Rounds of edits on a nanobody against a stress-response A/B barrel protein

The surface that the binder covers is mostly helical, with a few strand residues at its edge. Small alanines and a valine lie among lysines, arginines and a glutamate, so greasy patches and charges sit side by side. The target is a stress-response A/B barrel domain-containing protein from an unclassified Acidobacteriota bacterium; the sequence shown may be one domain of it. Every structure and outcome below is computed, not measured, and whether any of these designs really binds is unknown.

Target sequence: MIRHIVLFNLKPDLEAADRDWLFGQIQGLGKIASARRLAINRLLDPREGWYKERISAEYGWALTMEFDDEDGLYAYQKDPQHVTVAAEIRKRVTNIKVVDFVNVTTFAG
Starting nanobody: QVQLQESGGGLEQPGGSLRLSCATSGVISGFLATGWYRQAPGKQRELVATFATDGSTYYADFVEGRFTISRDNAKNTVYLQMNGLRPEDTAVYYCHAVYDSGRDYLGDDYWGQGTQVTVSS

Residues are numbered sequentially along each chain. In the starting model, CDR3 covers the helix carrying the target's Val83, Ala87, Glu88, Arg90 and Lys91. The binder's Val98 packs against Val83 and Ala87, while Asp109 pairs with Lys91 but also lies near the like-charged Glu88. CDR2 rests on the target's Pro80 and Gln81. Framework residues Tyr37, Gln44 and Arg45 meet the target's Trp21, and Asp61 forms a salt bridge with Lys31. This design is the first parent.

Round one makes four CDR3 edits: His96Phe, Val98Ile, Leu106Gly and Gly107Lys. In the parent, His96 packs on the target's Thr84 and hydrogen-bonds to Glu88, Val98 packs on Val83 and Ala87, Leu106 packs on Arg90, and the backbone of Gly107 hydrogen-bonds to Arg90. For the four together, binding is predicted to deteriorate versus the parent, which stays. The variant's modelled pose is too uncertain to show new contacts. One likely factor is Lys107, which brings positive charge toward Arg90.

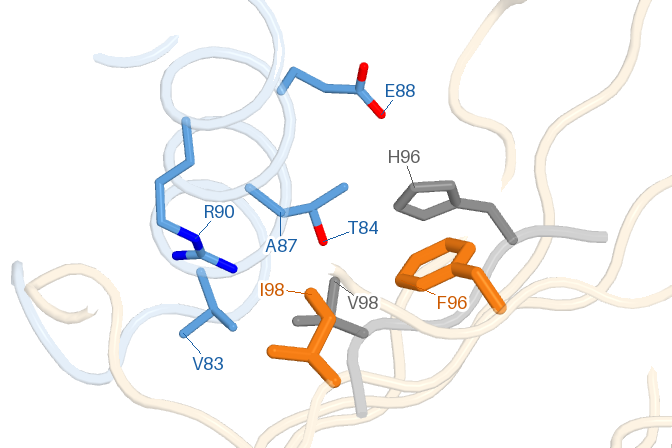
His96Phe and Val98Ile near target residues Val83, Thr84, Ala87, Glu88 and Arg90, with the old side chains gray, the new ones orange and the target blue. Each close-up shows one of several predicted models, with close polar atoms joined by dashes; only those that persist from model to model count as bonds in the text.

Round two combines Tyr58Leu in CDR2 with His96Thr, Tyr105Thr and Gly107Arg in CDR3. Tyr58 packs on the target's Gln81 and Tyr105 on Lys78; His96 and Gly107 have the contacts already described. Model output for this set is strongly impaired binding to the target, and the parent is kept. No new contacts can be read with confidence. Arg107 probably meets the same like-charge problem beside Arg90, though the set doesn't isolate it.

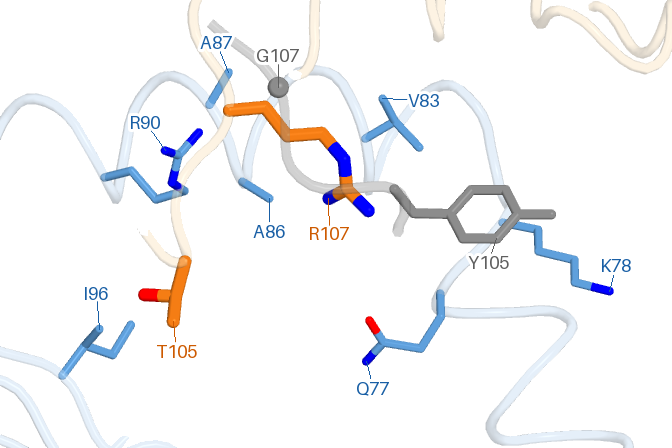
Tyr105Thr and Gly107Arg laid onto the earlier design's pose, with target residues Gln77, Lys78, Val83, Ala86, Ala87, Arg90 and Ile96.

Round three tries Ser56Tyr and Tyr58Leu in CDR2 with Val98Tyr and Leu106Ser in CDR3. Ser56 only grazes the target's Pro80, Tyr58 covers Gln81, Val98 sits against Val83 and Ala87, and Leu106 lies on Arg90. The variant's affinity probably sinks far below the parent's, so nothing carries forward. The pose is unreliable here too. A plausible reason is size: tyrosine is much bulkier than the valine it replaces at 98.

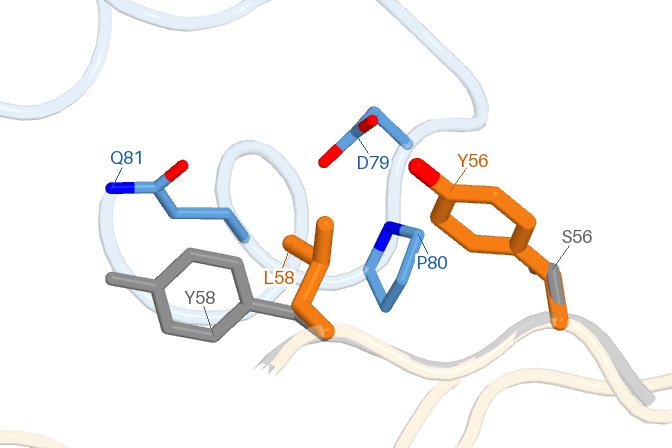
Tyr58Leu and Ser56Tyr laid onto the earlier design's pose, with target residues Asp79, Pro80 and Gln81.

Round four is a single edit, Val98Leu, in CDR3. The old valine packs on the target's Val83 and Ala87. The binder bearing Val98Leu is predicted to underperform the parent by a large margin, and valine stays. The new contacts can't be resolved, but the edit stands alone, so the predicted loss belongs to it. Leucine is just as greasy, which suggests that size or shape, not polarity, matters at this spot.

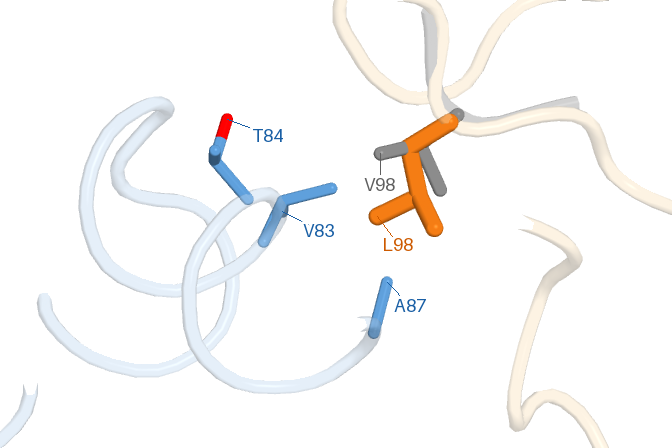
Val98Leu laid onto the earlier design's pose, with target residues Val83, Thr84 and Ala87.

Round five brings Ala52Val in CDR2 and Tyr105Leu, Leu106Phe and Asp109His in CDR3. Ala52 packs on the target's Pro80, Tyr105 on Lys78 and Leu106 on Arg90. Asp109 packs on Ala87 and Lys91 and forms a salt bridge with Lys91, with Glu88's like charge close by. Taken together, these changes are predicted to hurt binding badly; the parent is unchanged. The model gives no dependable new contacts. Histidine can't supply the negative charge that pairs with Lys91, which may contribute.

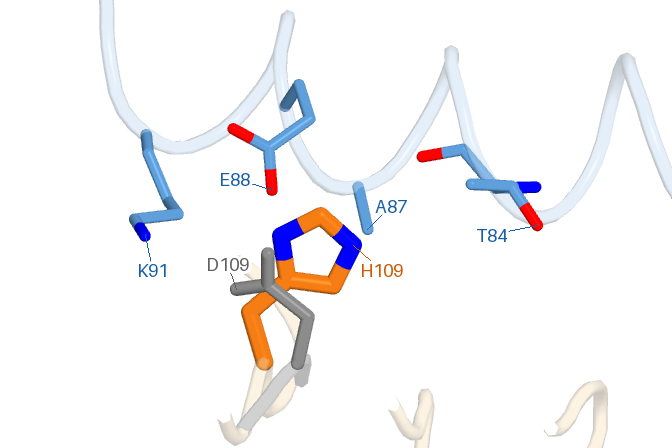
Asp109His laid onto the earlier design's pose, with target residues Thr84, Ala87, Glu88 and Lys91.

Round six stays in CDR3 with Arg103Phe, Tyr105Ser, Leu106Ala and Asp108Gly. Arg103 and Asp108 have no steady contact with the target in the parent, whereas Tyr105 packs on Lys78 and Leu106 on Arg90. With all four in place, predicted binding deteriorates versus the parent, which remains. The variant's pose is again too unsure to interpret. Serine and alanine are smaller than the side chains they replace, so lost contact area is a reasonable guess.

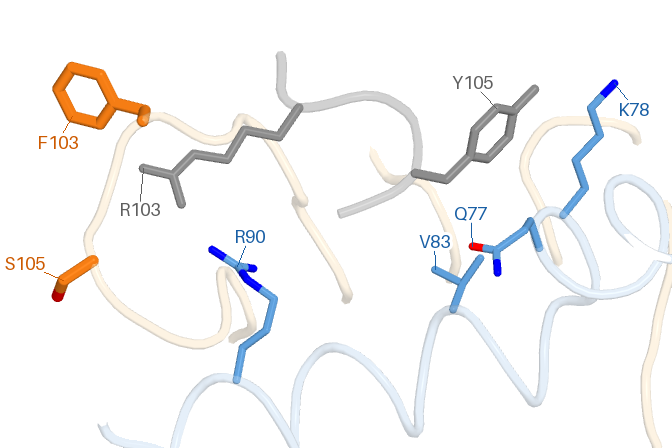
Arg103Phe and Tyr105Ser laid onto the earlier design's pose, with target residues Gln77, Lys78, Val83 and Arg90.

Round seven pairs two CDR3 edits, Asp104Glu and Gly107Pro. Asp104 has no steady target contact, and Gly107 offers its backbone hydrogen bond to the target's Arg90. Model output for the pair is improved binding to the target, and both edits carry forward into a new parent. Glu104 now forms a salt bridge with Arg90, and Pro107 packs on Ala86 and Ala87. Leu106 also gains packing on Ile89 and Ile96, and Leu47 on Thr84, while Asp109 loses its packing on Lys91. The added charge pairing and greasy contact probably help, but the two edits can't be separated.

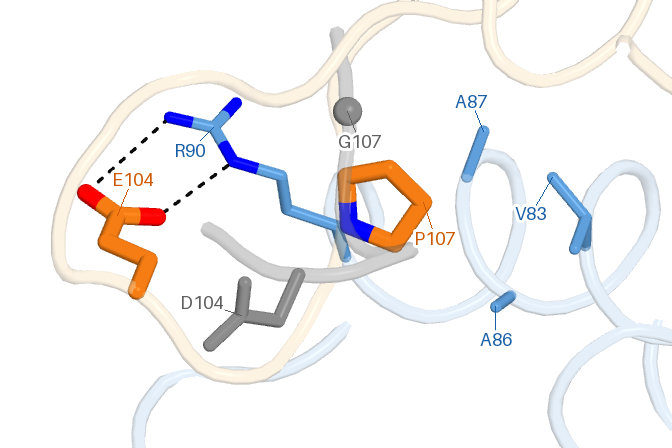
Gly107Pro and Asp104Glu, with target residues Val83, Ala86, Ala87 and Arg90.

Round eight edits the new parent with Ala33Ile in CDR1 and Glu104Ala, Tyr105Lys and Asp108Glu in CDR3. Ala33 packs on the target's Val83. Glu104 holds its salt bridge with Arg90, Tyr105 hydrogen-bonds to Gln77 and packs on the target's Ile96 and Val98, and Asp108 now packs on and salt-bridges Arg90. This variant's affinity probably sinks far below the parent's, so the parent holds. New contacts are unclear. Alanine at 104 can't keep a salt bridge, a likely part of the cost.

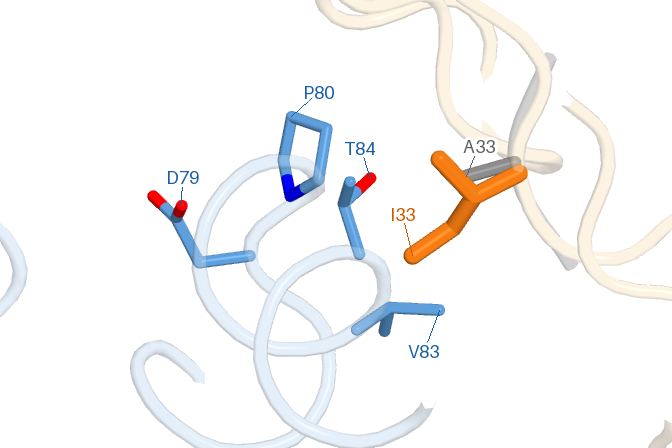
Ala33Ile laid onto the earlier design's pose, with target residues Asp79, Pro80, Val83 and Thr84.

Round nine sets Val98Ile, Ser101Ala, Pro107Phe and Asp108Glu together in CDR3. Val98 still sits on the target's Val83 and Ala87, Ser101 just grazes Arg90, Pro107 covers Ala86 and Ala87, and Asp108 pairs with Arg90. The binder bearing these four is predicted to underperform the parent heavily, and none is kept. The pose can't be trusted for detail. Extra bulk at 98 and 107 may be hard to fit, though the set doesn't show which edit matters.

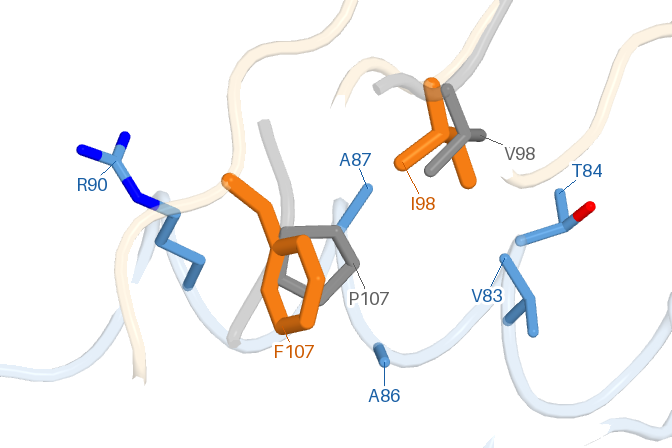
Pro107Phe and Val98Ile laid onto the earlier design's pose, with target residues Val83, Thr84, Ala86, Ala87 and Arg90.

Round ten takes Tyr58Lys in CDR2 with Glu104Gly, Leu106Phe and Pro107Asn in CDR3. Tyr58 packs on the target's Pro80 and Gln81, Glu104 salt-bridges Arg90, Leu106 packs on Ala86, Ile89, Arg90 and Ile96, and Pro107 lies on Ala86 and Ala87. The combined change is predicted to hurt binding severely; the parent stands. No firm new contacts emerge. Glycine removes the charge that pairs with Arg90, and polar asparagine is a poorer match for two alanines.

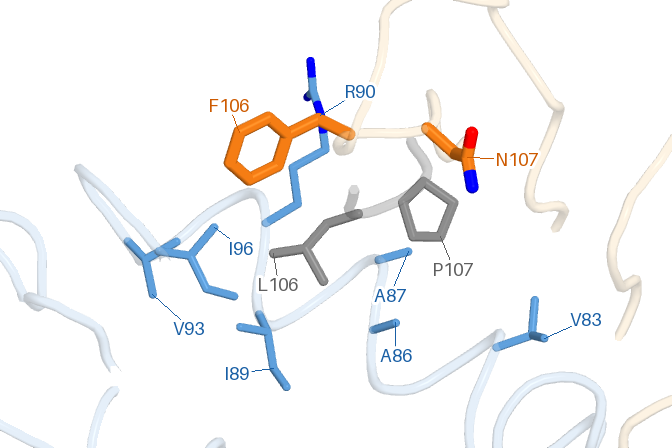
Leu106Phe and Pro107Asn laid onto the earlier design's pose, with target residues Val83, Ala86, Ala87, Ile89, Arg90, Val93 and Ile96.

Round eleven edits all three loops: Ala33Tyr in CDR1, Ser56Glu and Tyr58Glu in CDR2, and Asp108Leu in CDR3. Ala33 packs on the target's Val83, Ser56 scarcely meets Pro80, Tyr58 packs on Pro80 and Gln81, and Asp108 salt-bridges Arg90. Predicted binding deteriorates sharply versus the parent, which is retained. The new arrangement isn't modelled with confidence. Leucine at 108 gives up the charge that faces Arg90, one probable loss among several.

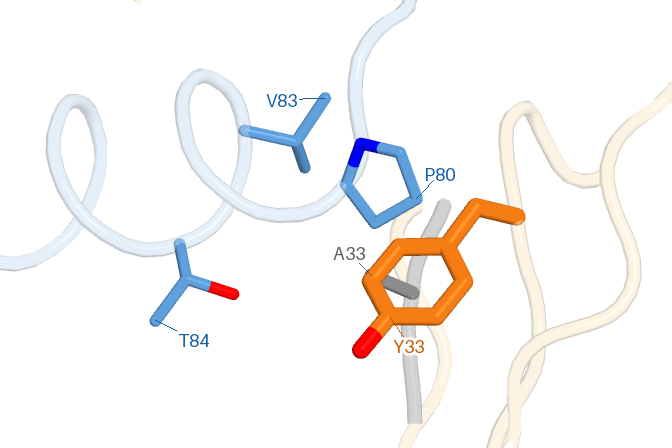
Ala33Tyr, with target residues Pro80, Val83 and Thr84.

Round twelve is one edit, Asp109Ser, in CDR3. Asp109 packs on the target's Ala87 and salt-bridges Lys91, with its negative charge near that of Glu88. Model output for Asp109Ser is greatly improved binding to the target, and serine joins the parent. Ser109 hydrogen-bonds to Glu88, and its backbone hydrogen-bonds to Lys91. Elsewhere, Asp108 gains a salt bridge with Lys91, Thr50 a hydrogen bond to Thr84, and framework Trp111 packing on Glu88. The likely reason is that neutral serine relieves the repulsion from Glu88.

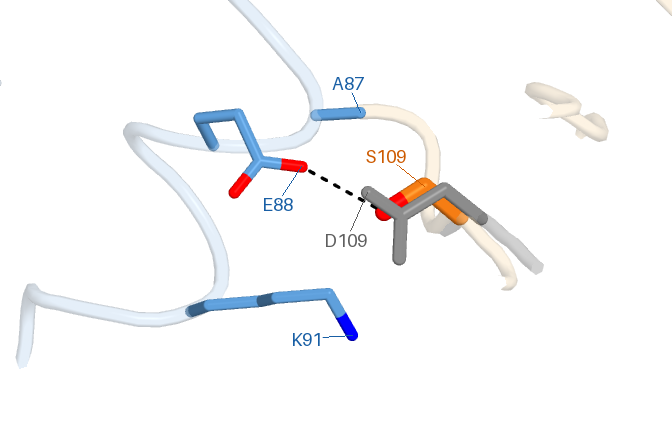
Asp109Ser, with target residues Ala87, Glu88 and Lys91.

Round thirteen joins Thr57Ala in CDR2 to Pro107Leu in CDR3. Thr57 has only marginal contact with the target's Pro80, and Pro107 packs on Ala86 and Ala87. The variant's affinity probably sinks below the parent's, and neither edit is kept. Both direct contacts survive, and Ser109 gains a side-chain hydrogen bond to Lys91. However, Ser101 loses its hydrogen bond to Arg90, and Tyr105 loses its hydrogen bond to Gln77 and its packing on the target's Val98. Those losses may account for the result, since greasy contact at 107 is preserved.

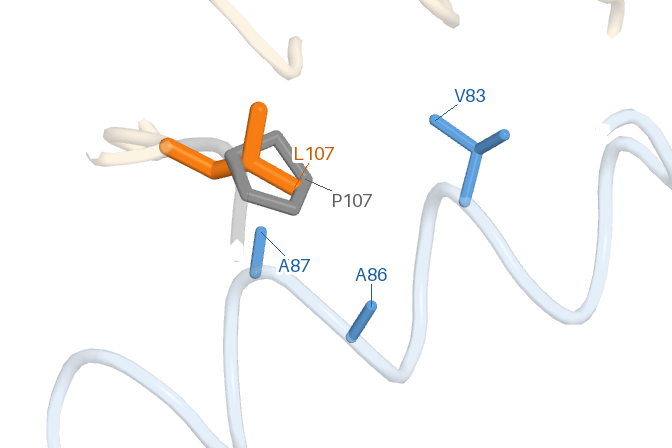
Pro107Leu, with target residues Val83, Ala86 and Ala87.

Round fourteen gathers Phe31Leu in CDR1 and Tyr99Phe, Ser101Ala and Asp108Glu in CDR3. Phe31 and Tyr99 have no steady target contact, Ser101 hydrogen-bonds to the target's Arg90, and Asp108 salt-bridges both Arg90 and Lys91. The binder bearing all four is predicted to outperform the parent, and all four carry forward. Ala101 keeps only a marginal contact with Arg90, and Glu108 keeps the Arg90 salt bridge but not the one to Lys91. Ser109 now reaches Lys91 through its side chain instead of its backbone, and Tyr105 packs on Gln77. The contacts don't clearly explain the gain, and no single edit can claim it.

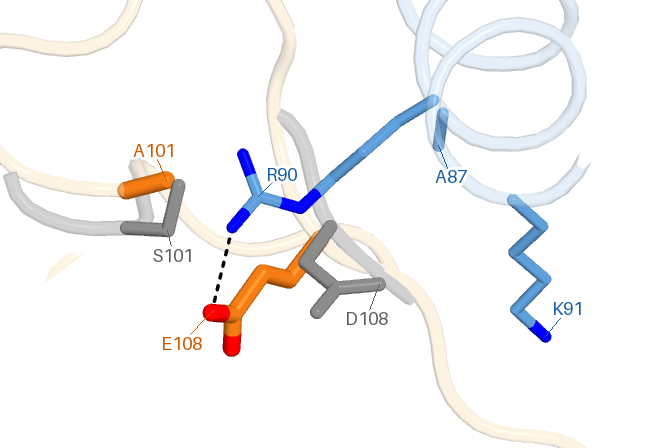
Asp108Glu and Ser101Ala, with target residues Ala87, Arg90 and Lys91.

Round fifteen changes two CDR3 neighbours, Leu106Phe and Pro107Leu. Leu106 packs on the target's Ala86, Ile89, Arg90 and Ile96, with a backbone hydrogen bond to Arg90; Pro107 packs on Ala86 and Ala87. The double change is predicted to hurt binding, so the parent stays. Leu107 keeps both alanine contacts, but Phe106 retains only a slight touch on Arg90. The salt bridge from Glu104 to Arg90 also goes, as do Tyr105's hydrogen bond to His4 and its packing on Gln77. Larger, flat phenylalanine probably fits leucine's pocket poorly.

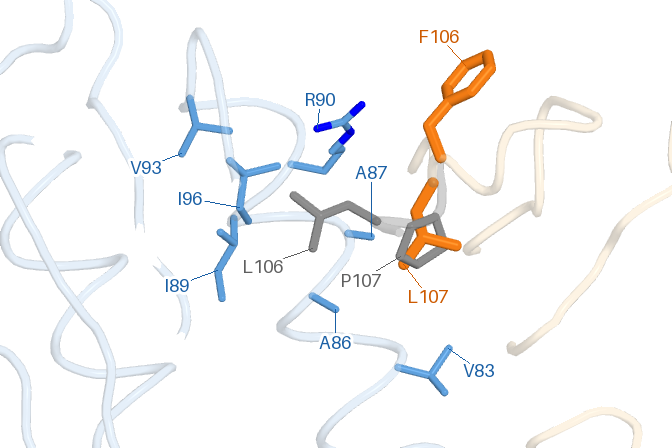
Pro107Leu and Leu106Phe, with target residues Val83, Ala86, Ala87, Ile89, Arg90, Val93 and Ile96.

Round sixteen is the lone edit Ser109Glu in CDR3. Ser109 hydrogen-bonds to the target's Glu88 and Lys91. Predicted binding deteriorates greatly versus the parent, and serine remains. Glu109 does form a salt bridge with Lys91 and packs on Ala87 and Lys91, and Tyr37 gains a hydrogen bond to Glu88. Yet His96 loses its hydrogen bond to Glu88, and Trp111 its packing there. Placing a negative charge beside Glu88 probably costs more than the pairing with Lys91 returns.

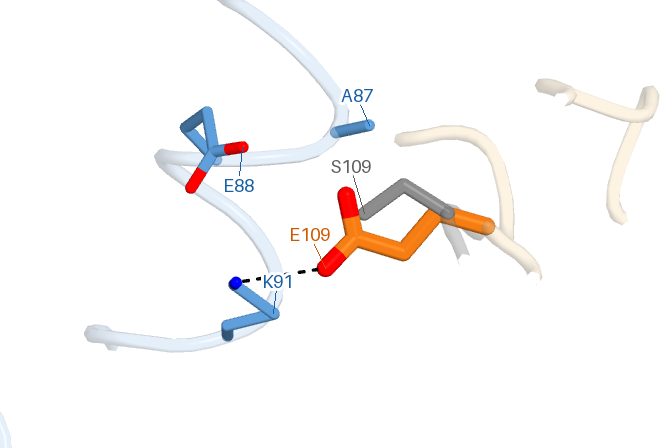
Ser109Glu, with target residues Ala87, Glu88 and Lys91.

Round seventeen couples Pro107Phe with Ser109Asp, both in CDR3. Pro107 packs on the target's Ala86 and Ala87, and Ser109 hydrogen-bonds to Glu88 and Lys91. Model output for the pair is strongly impaired binding to the target, and the parent is retained. Phe107 still covers both alanines. Asp109 salt-bridges Lys91 but again lies near Glu88, while Glu104's salt bridge with Arg90 and Tyr105's hydrogen bond to His4 disappear. The renewed like-charge clash is a likely contributor, though Phe107 may share the blame.

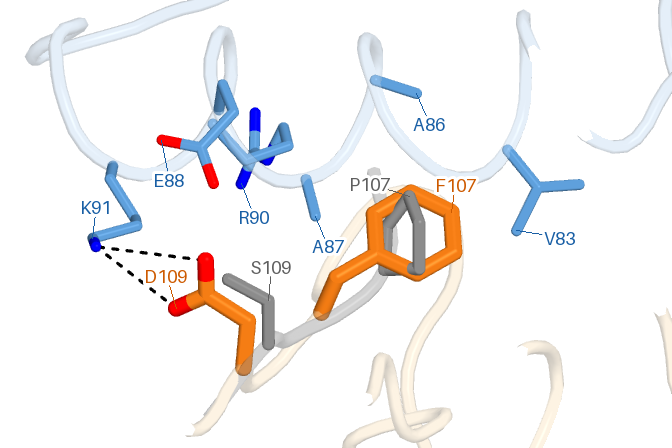
Pro107Phe and Ser109Asp, with target residues Val83, Ala86, Ala87, Glu88, Arg90 and Lys91.

The parent from round fourteen is the best design overall, predicted to bind far better than the starting nanobody. It carries Phe31Leu, Tyr99Phe, Ser101Ala, Asp104Glu, Gly107Pro, Asp108Glu and Asp109Ser.

Final nanobody: QVQLQESGGGLEQPGGSLRLSCATSGVISGLLATGWYRQAPGKQRELVATFATDGSTYYADFVEGRFTISRDNAKNTVYLQMNGLRPEDTAVYYCHAVFDAGREYLPESYWGQGTQVTVSS

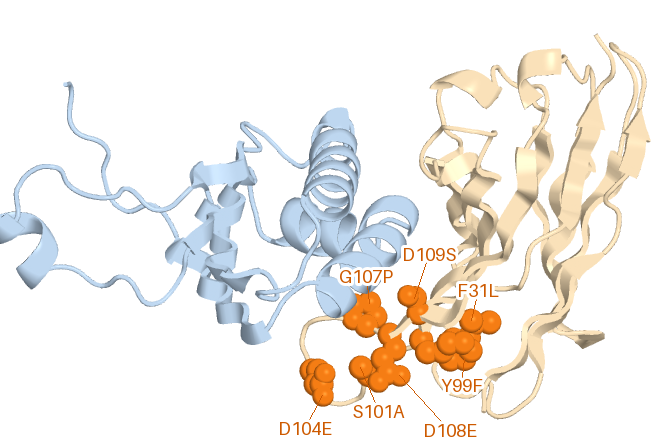
The whole final complex, with the target pale blue, the binder pale orange and the side chains that differ from the start as orange spheres.

What this target seems to want, as far as the predictions go, is a CDR3 that matches its helix charge by charge and patch by patch. The clearest lesson is at 109, between the target's Glu88 and Lys91: the predictions favor small, neutral, polar serine, and disfavor an acid even though it pairs with Lys91. At 98, against Val83 and Ala87, they favor valine; leucine alone is predicted to cost a lot, and isoleucine and tyrosine appear only in losing sets.

Other lessons are less certain because edits came together. Acids at 104 and 108 suit Arg90, and the best design has glutamate at both. Leucine at 106 fills a greasy patch, and every set that replaces it loses. Proline at 107 suits Ala86 and Ala87; leucine and phenylalanine can touch the same alanines, yet their sets still fall short, so contact there isn't enough. Tyrosines at 58 and 105 and histidine at 96 are also best left alone on this evidence. The main things to avoid are a negative charge beside Glu88, a positive one beside Arg90, and extra bulk where Val98 sits.